Researcher: The target is a ricin B lectin domain-containing protein from Malacalcyonacea, possibly just one domain of it.

Target sequence: MALQTPPGCFFVQNRFNGHVLQIESETSNVSLRPKSDNASGDQLWYKDGNFIKSKHNNLALTMNPGMAVTGAKLYVACCQWSPYQKWITKQKCRIANHMEQCLVLQTDDSSNVRVKLEHWNDDPKQLWDFVPVGKKTTSEERISLLSTTTEI

The starting binder is a 90-residue minibinder: SLEREELIEKKLKKFYKKLMKLVKEAKSEEELKKVFKENKQEFVEFVNYVGNFDVDLFLFDVDYKYGISKEKKEILRKILNKLIKEIKSQ

In silico complex, binder last:
Amino acid sequence: MALQTPPGCFFVQNRFNGHVLQIESETSNVSLRPKSDNASGDQLWYKDGNFIKSKHNNLALTMNPGMAVTGAKLYVACCQWSPYQKWITKQKCRIANHMEQCLVLQTDDSSNVRVKLEHWNDDPKQLWDFVPVGKKTTSEERISLLSTTTEI
Amino acid sequence: SLEREELIEKKLKKFYKKLMKLVKEAKSEEELKKVFKENKQEFVEFVNYVGNFDVDLFLFDVDYKYGISKEKKEILRKILNKLIKEIKSQ
């Protein structure tokens, strides 16, 4: 099972609200925040095998082990190759836990700052993009192309 | 080198799985203590390479894969926390 991301550093952006995964350095919790192109690394991630690691401190995105079910919260911890730290991409847009592949990352409606694991469904809150540093989103590229490409 | 790091990581991943099985198979507090006594060198190597050992992740990994009692989890937590504290105080 593959974790499919661009090379180098990237943002993990939710398609529903446009917010990105960010570490909260004081607590090691993971939250959603508006994307900042000036981010000093707390919104930047990179791939290492099946692990998604923070550019800020090289800690791995981790499912909270006390809640290995729907609603499980996310944090960062030293990579120790735990199944709770392994991820795969499904259809290039969902991020599933490698151990429980029916559980995918989703934004939490009741919180502006929370991300959780939820059973796979059709909800757009489960759709994510890996956005390389310095690149426009696919939507931004399509809008730009439409504005410059006119047929008569 | 990248090749040397890959070999070390392969060894440590295998050790993590071995430790999970040994802990599952142990039937008493004495046997659990024996597991960590007999495997202390590899455990120290793991902690040094990784930089830490997250006890909660380990306990939930074992419980998810094999199922272990609440009592066994608490005995393991005490053993592991003590061992990690000793390693970090060197």

Where does it sit?

Modeller: On a site made mostly of loops. Binder helices 1 and 2 surround the target's Trp81, while helix 3 lies across its Pro65, Gln80, Ser82 and Tyr84 and reaches Met99. All the structures and binding effects here are computed, and none is measured.

Researcher: What happens when binder leucine 12 goes to phenylalanine?

Modeller: Predicted affinity is lower. Leu12, in helix 1, rests against the target's Trp81, and the variant cannot be placed reliably. The larger ring may not fit there.

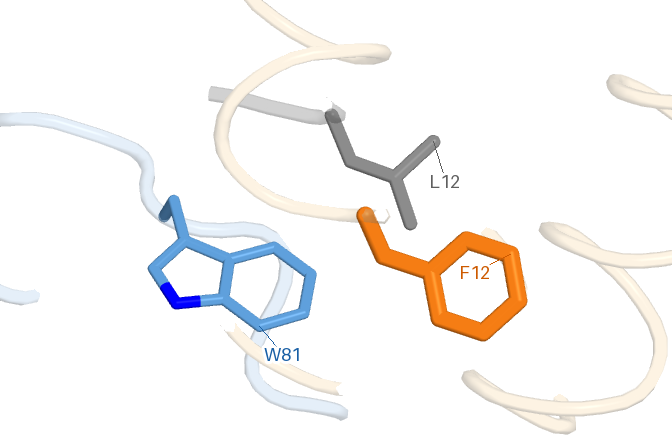
Leucine 12 to phenylalanine beside target Trp81, with the old side chain gray, the new one orange and target residues blue. Dashes in these pictures mark polar contacts in a single prediction; the text counts only contacts that most of the models share.

Researcher: And phenylalanine 58 to valine, in helix 3?

Modeller: A predicted loss, with an uncertain binding position. Phe58 only grazes the target's Gln80, so direct contact explains little. Its ring may instead support the binder's own fold.

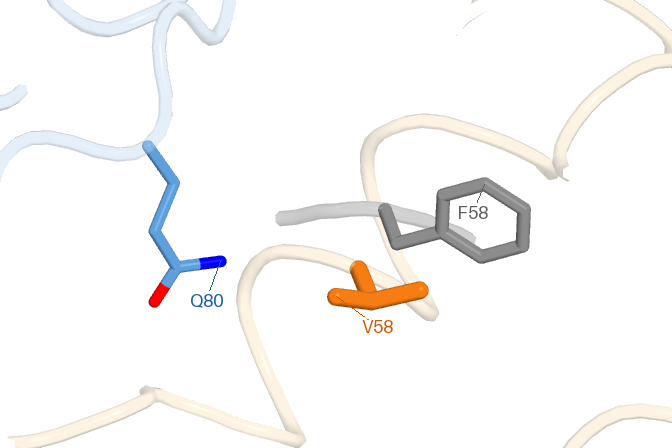
Phenylalanine 58 to valine near target Gln80.

Researcher: What about asparagine 52 to histidine?

Modeller: This also lowers predicted affinity. Asn52, in the loop before helix 3, leans on the target's Cys78. With histidine, no dependable arrangement emerges, and the cause is unclear.

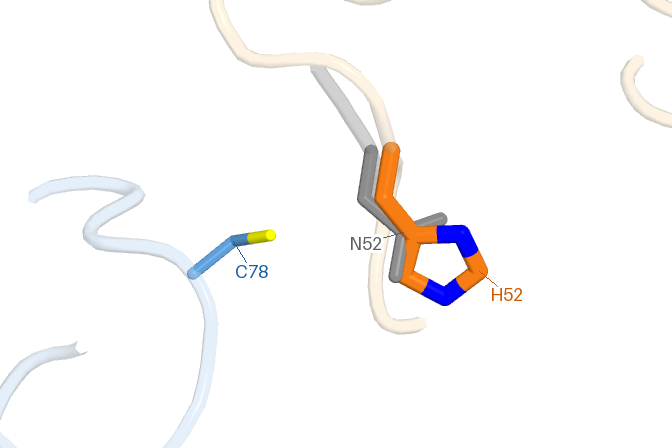
Asparagine 52 to histidine beside target Cys78.

Researcher: How does aspartate 56 to asparagine fare?

Modeller: It brings a predicted gain and becomes the best design so far. Either side chain, in helix 3, just brushes the target's Pro65, and binder Tyr49 loses contact with Trp81. The contacts don't explain the gain, though removing a negative charge may help.

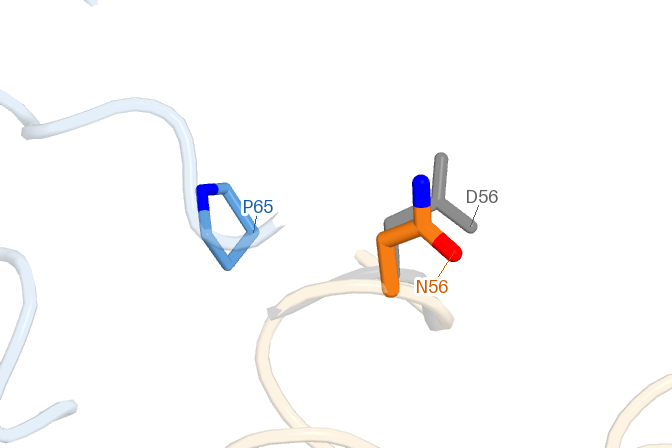
Aspartate 56 to asparagine near target Pro65.

Researcher: With Asn56 kept, what does glutamate 9 to leucine do?

Modeller: Predicted affinity falls. Leucine in this helix 1 position still meets the target's Trp81, but binder Tyr16 loses a hydrogen bond to Gln80. Leucine also cannot accept a hydrogen bond from the tryptophan's ring NH, as glutamate could.

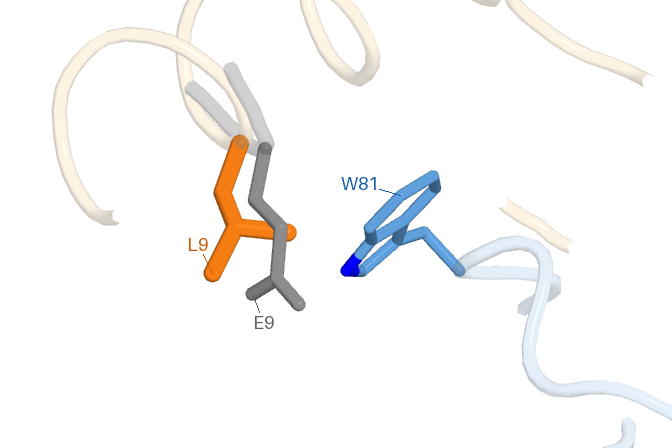
Glutamate 9 to leucine beside target Trp81.

Researcher: One helical turn along, lysine 13 to phenylalanine?

Modeller: The predicted loss is large. Lys13 lies against the target's Trp81, whereas the variant has no trustworthy placement. A rigid ring may be unable to follow the tryptophan's surface as lysine's flexible chain can.

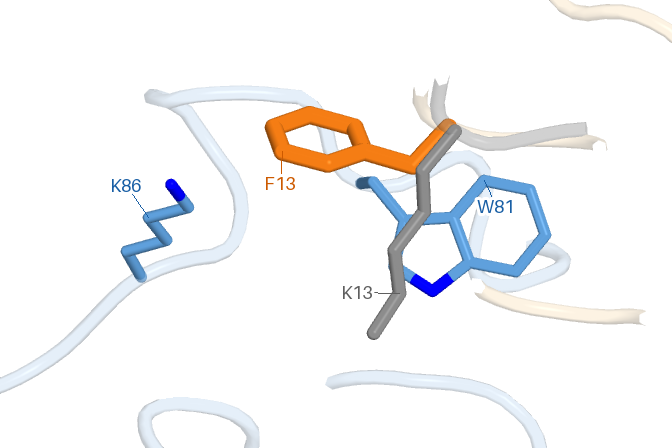
Lysine 13 to phenylalanine, overlaid on the earlier design's pose, with target Trp81 and Lys86.

Researcher: In helix 2, what comes of phenylalanine 46 to serine?

Modeller: Lower predicted affinity. Phe46 covers the target's Gln80 and Trp81, while serine holds no lasting contact. Binder Glu9, Tyr16 and Tyr49 gain interactions with Trp81, but the hydrogen bonds from Tyr16 to Gln80 and Asp54 to Tyr75 go, as does Asn52's contact with Cys78. Serine is probably too small to fill the space.

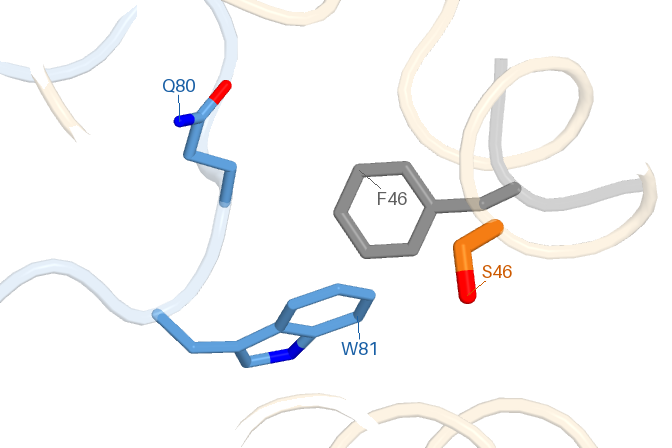
Phenylalanine 46 to serine beside target Gln80 and Trp81.

Researcher: And lysine 13 to proline?

Modeller: That is a predicted loss. Proline still touches the target's Trp81, and binder Tyr16 and Tyr49 join it, with Tyr16 also reaching Ser82. However, Glu9 leaves Trp81 and Asp54 loses its hydrogen bond to Tyr75. Proline lacks a backbone NH and may distort helix 1.

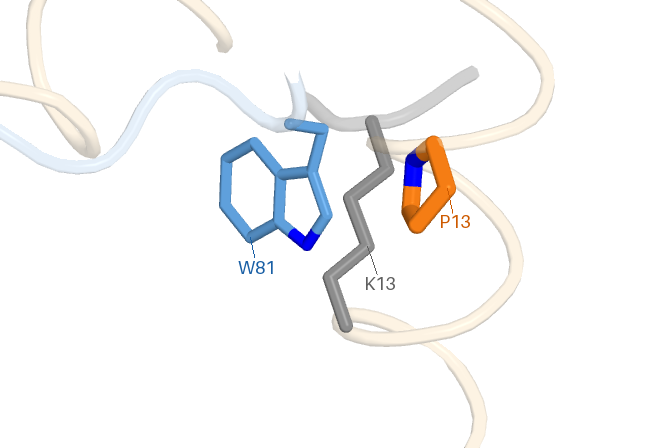
Lysine 13 to proline beside target Trp81.

Researcher: What if asparagine 56 to methionine comes with phenylalanine 58 to histidine?

Modeller: Predicted affinity is much lower. The original helix 3 residues only skim the target's Pro65 and Gln80 respectively, yet the variant's position becomes uncertain. A structural role for Phe58 would fit this and the valine result, but the two mutations cannot be separated.

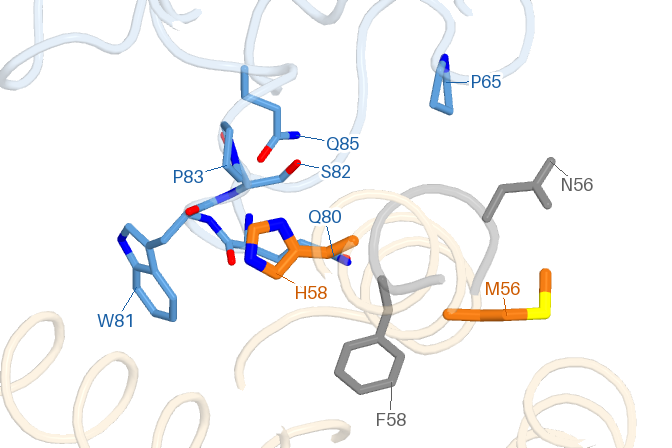
Asparagine 56 to methionine and phenylalanine 58 to histidine, overlaid on the earlier design's pose, near target Pro65, Gln80 and Trp81.

Researcher: How about phenylalanine 46 to threonine with phenylalanine 60 to glutamate?

Modeller: Predicted affinity is higher, and both carry forward. Thr46 gives up the target's Gln80 but keeps Trp81, perhaps through the methyl group that serine lacks. Glu60, in helix 3, retains the contacts with Pro65, Gly66 and Tyr84, so these need no aromatic ring.

Binder Glu9 gains a hydrogen bond to Trp81, and Tyr16 and Tyr49 settle against that ring. Meanwhile Asn52 loosens from Cys78, Leu57 leaves Thr62, and Asp54 loses its bond to Tyr75. Neither mutation can take the credit alone.

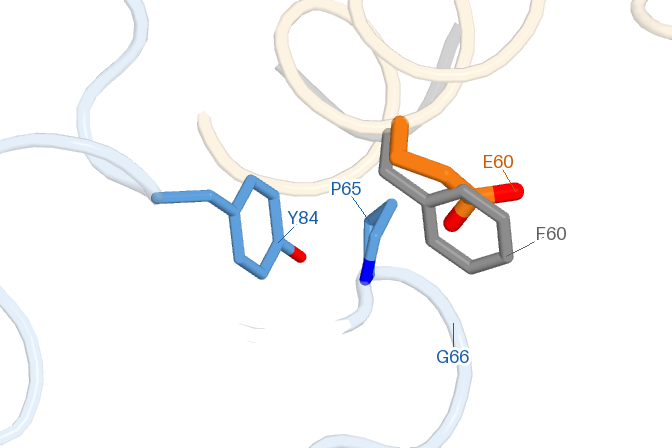
Phenylalanine 60 to glutamate beside target Pro65, Gly66 and Tyr84.

Researcher: Further along helix 3, tyrosine 64 to isoleucine?

Modeller: Predicted affinity is about unchanged, so Tyr64 stays. Both residues touch the target's Met99, suggesting that a nonpolar surface is enough there.

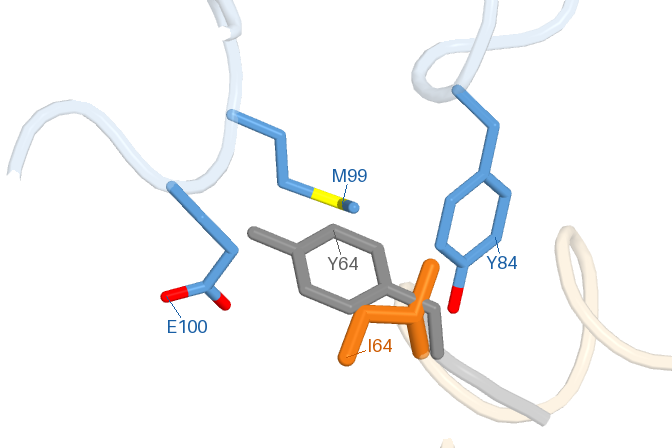
Tyrosine 64 to isoleucine near target Tyr84, Met99 and Glu100.

Researcher: What about phenylalanine 53 to lysine together with glutamate 60 to histidine?

Modeller: A large predicted loss follows. Phe53, in the binder's loop, rests on the target's Gln80, and Glu60 spans Pro65, Gly66 and Tyr84. The variant cannot be positioned with any certainty. Putting a charge in place of the loop's ring may be costly, but either mutation could be responsible.

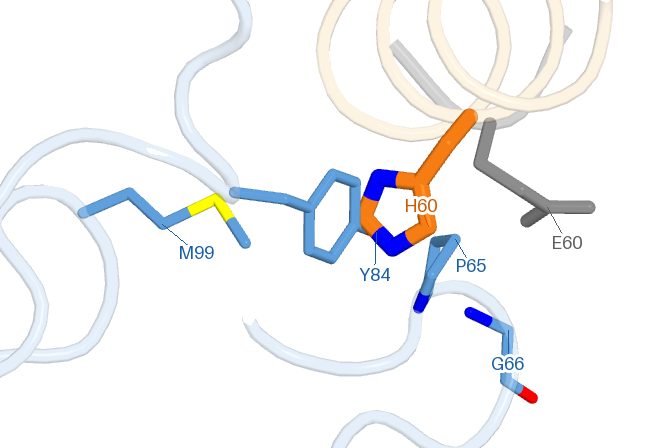
Glutamate 60 to histidine, overlaid on the earlier design's pose, with target Pro65, Gly66, Tyr84 and Met99.

Researcher: And asparagine 52 to leucine?

Modeller: Predicted affinity holds roughly level, and Asn52 remains. By now asparagine only brushes the target's Cys78 and Gln80. Leucine sits more closely against Cys78, but that contact apparently adds little.

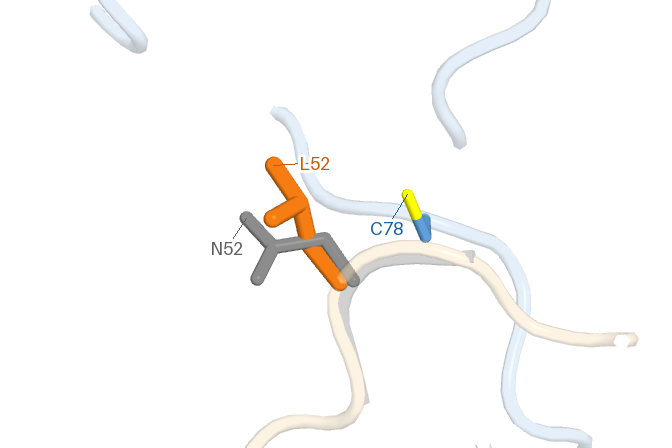
Asparagine 52 to leucine beside target Cys78.

Researcher: What does leucine 57 to asparagine do?

Modeller: It lowers predicted affinity sharply. Leu57, in helix 3, nestles among the target's Pro65, Gln80, Ser82, Tyr84 and Gln85, and the variant has no reliable placement. Burying a polar amide there probably costs hydrogen bonds to water without replacing them.

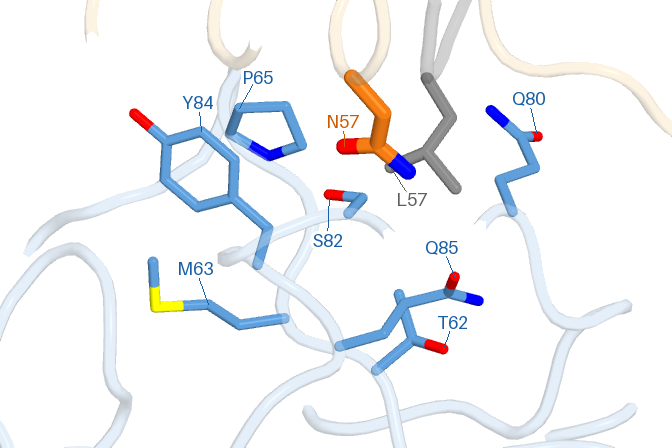
Leucine 57 to asparagine among target Pro65, Gln80, Ser82, Tyr84 and Gln85.

Researcher: And leucine 57 to isoleucine?

Modeller: This gives a predicted gain, making it the best design so far. Ile57 keeps only the target's Pro65 and Gln80, and binder Leu12 leaves Trp81, so the contacts alone don't explain it. Isoleucine stays nonpolar but branches nearer the backbone, which may fit this spot better.

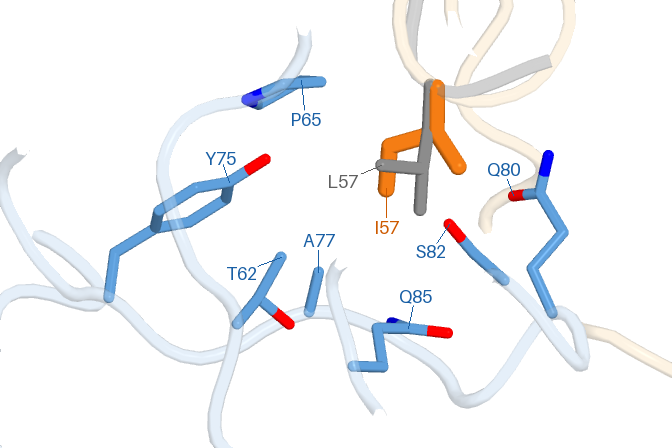
Leucine 57 to isoleucine near target Pro65, Gln80, Ser82 and Gln85.

Researcher: What about lysine 13 to glutamine with valine 50 to asparagine?

Modeller: Predicted affinity is far lower. Gln13 still meets the target's Trp81. In helix 2, Asn50 trades valine's contact with that ring for a hydrogen bond to the backbone of Cys79. The bond may not repay the lost nonpolar cover, although losing lysine could also matter.

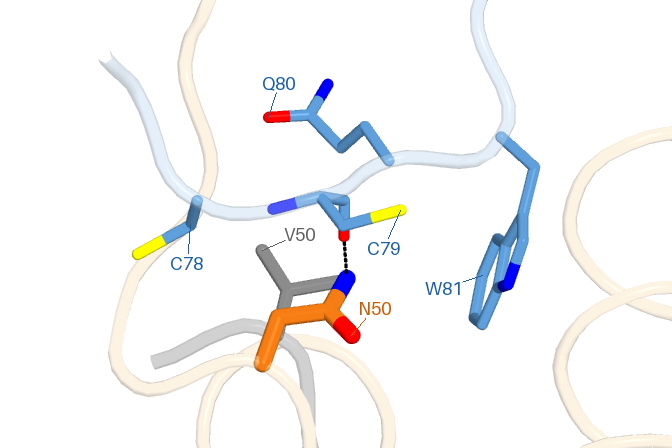
Valine 50 to asparagine near target Cys78, Cys79, Gln80 and Trp81.

Researcher: Which design comes out best overall?

Modeller: The one combining aspartate 56 to asparagine, phenylalanine 46 to threonine, phenylalanine 60 to glutamate and leucine 57 to isoleucine. Its predicted affinity is far higher than the starting design's, and its interface is modelled with confidence.

Final sequence: SLEREELIEKKLKKFYKKLMKLVKEAKSEEELKKVFKENKQEFVETVNYVGNFDVNIFLEDVDYKYGISKEKKEILRKILNKLIKEIKSQ

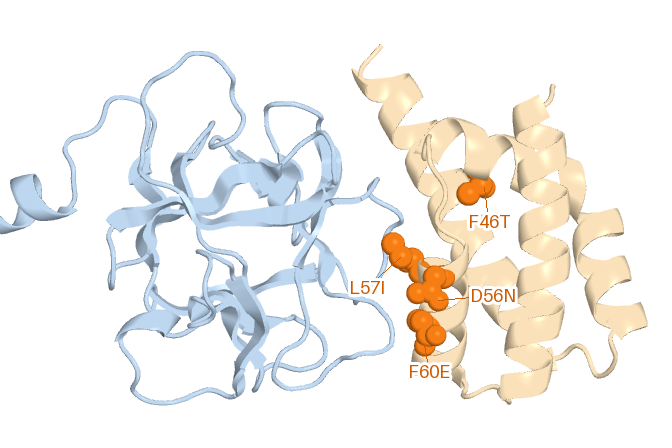
The final complex, with the target pale blue, the binder pale orange and side chains that differ from the start as orange spheres.

Researcher: So what does this target want from a binder?

Modeller: The predictions favor enclosing the target's Trp81 with binder Glu9, Lys13, Tyr16, Thr46, Tyr49 and Val50. That means a hydrogen-bond acceptor at 9, a flexible chain at 13 and hydrocarbon surface from the rest. The target's Gln80 takes hydrogen bonds from Tyr16 and the Asp54 backbone, and contact from Phe53.

On helix 3, they favor nonpolar isoleucine at 57 against Pro65 and Gln80, neutral asparagine at 56, and phenylalanine retained at 58. Glu60, favored together with Thr46, lies over Pro65, Gly66 and Tyr84, while Asp61 hydrogen-bonds to Ser82. Position 64 accepts tyrosine or isoleucine against Met99, and loop position 52 accepts asparagine or leucine.

They disfavor leucine at 9, phenylalanine at 12 or 13, proline at 13, serine at 46, histidine at 52, valine at 58 and, especially, polar asparagine at 57. The pairs Met56 with His58, Lys53 with His60, and Gln13 with Asn50 are also best avoided, as each brings a large predicted loss.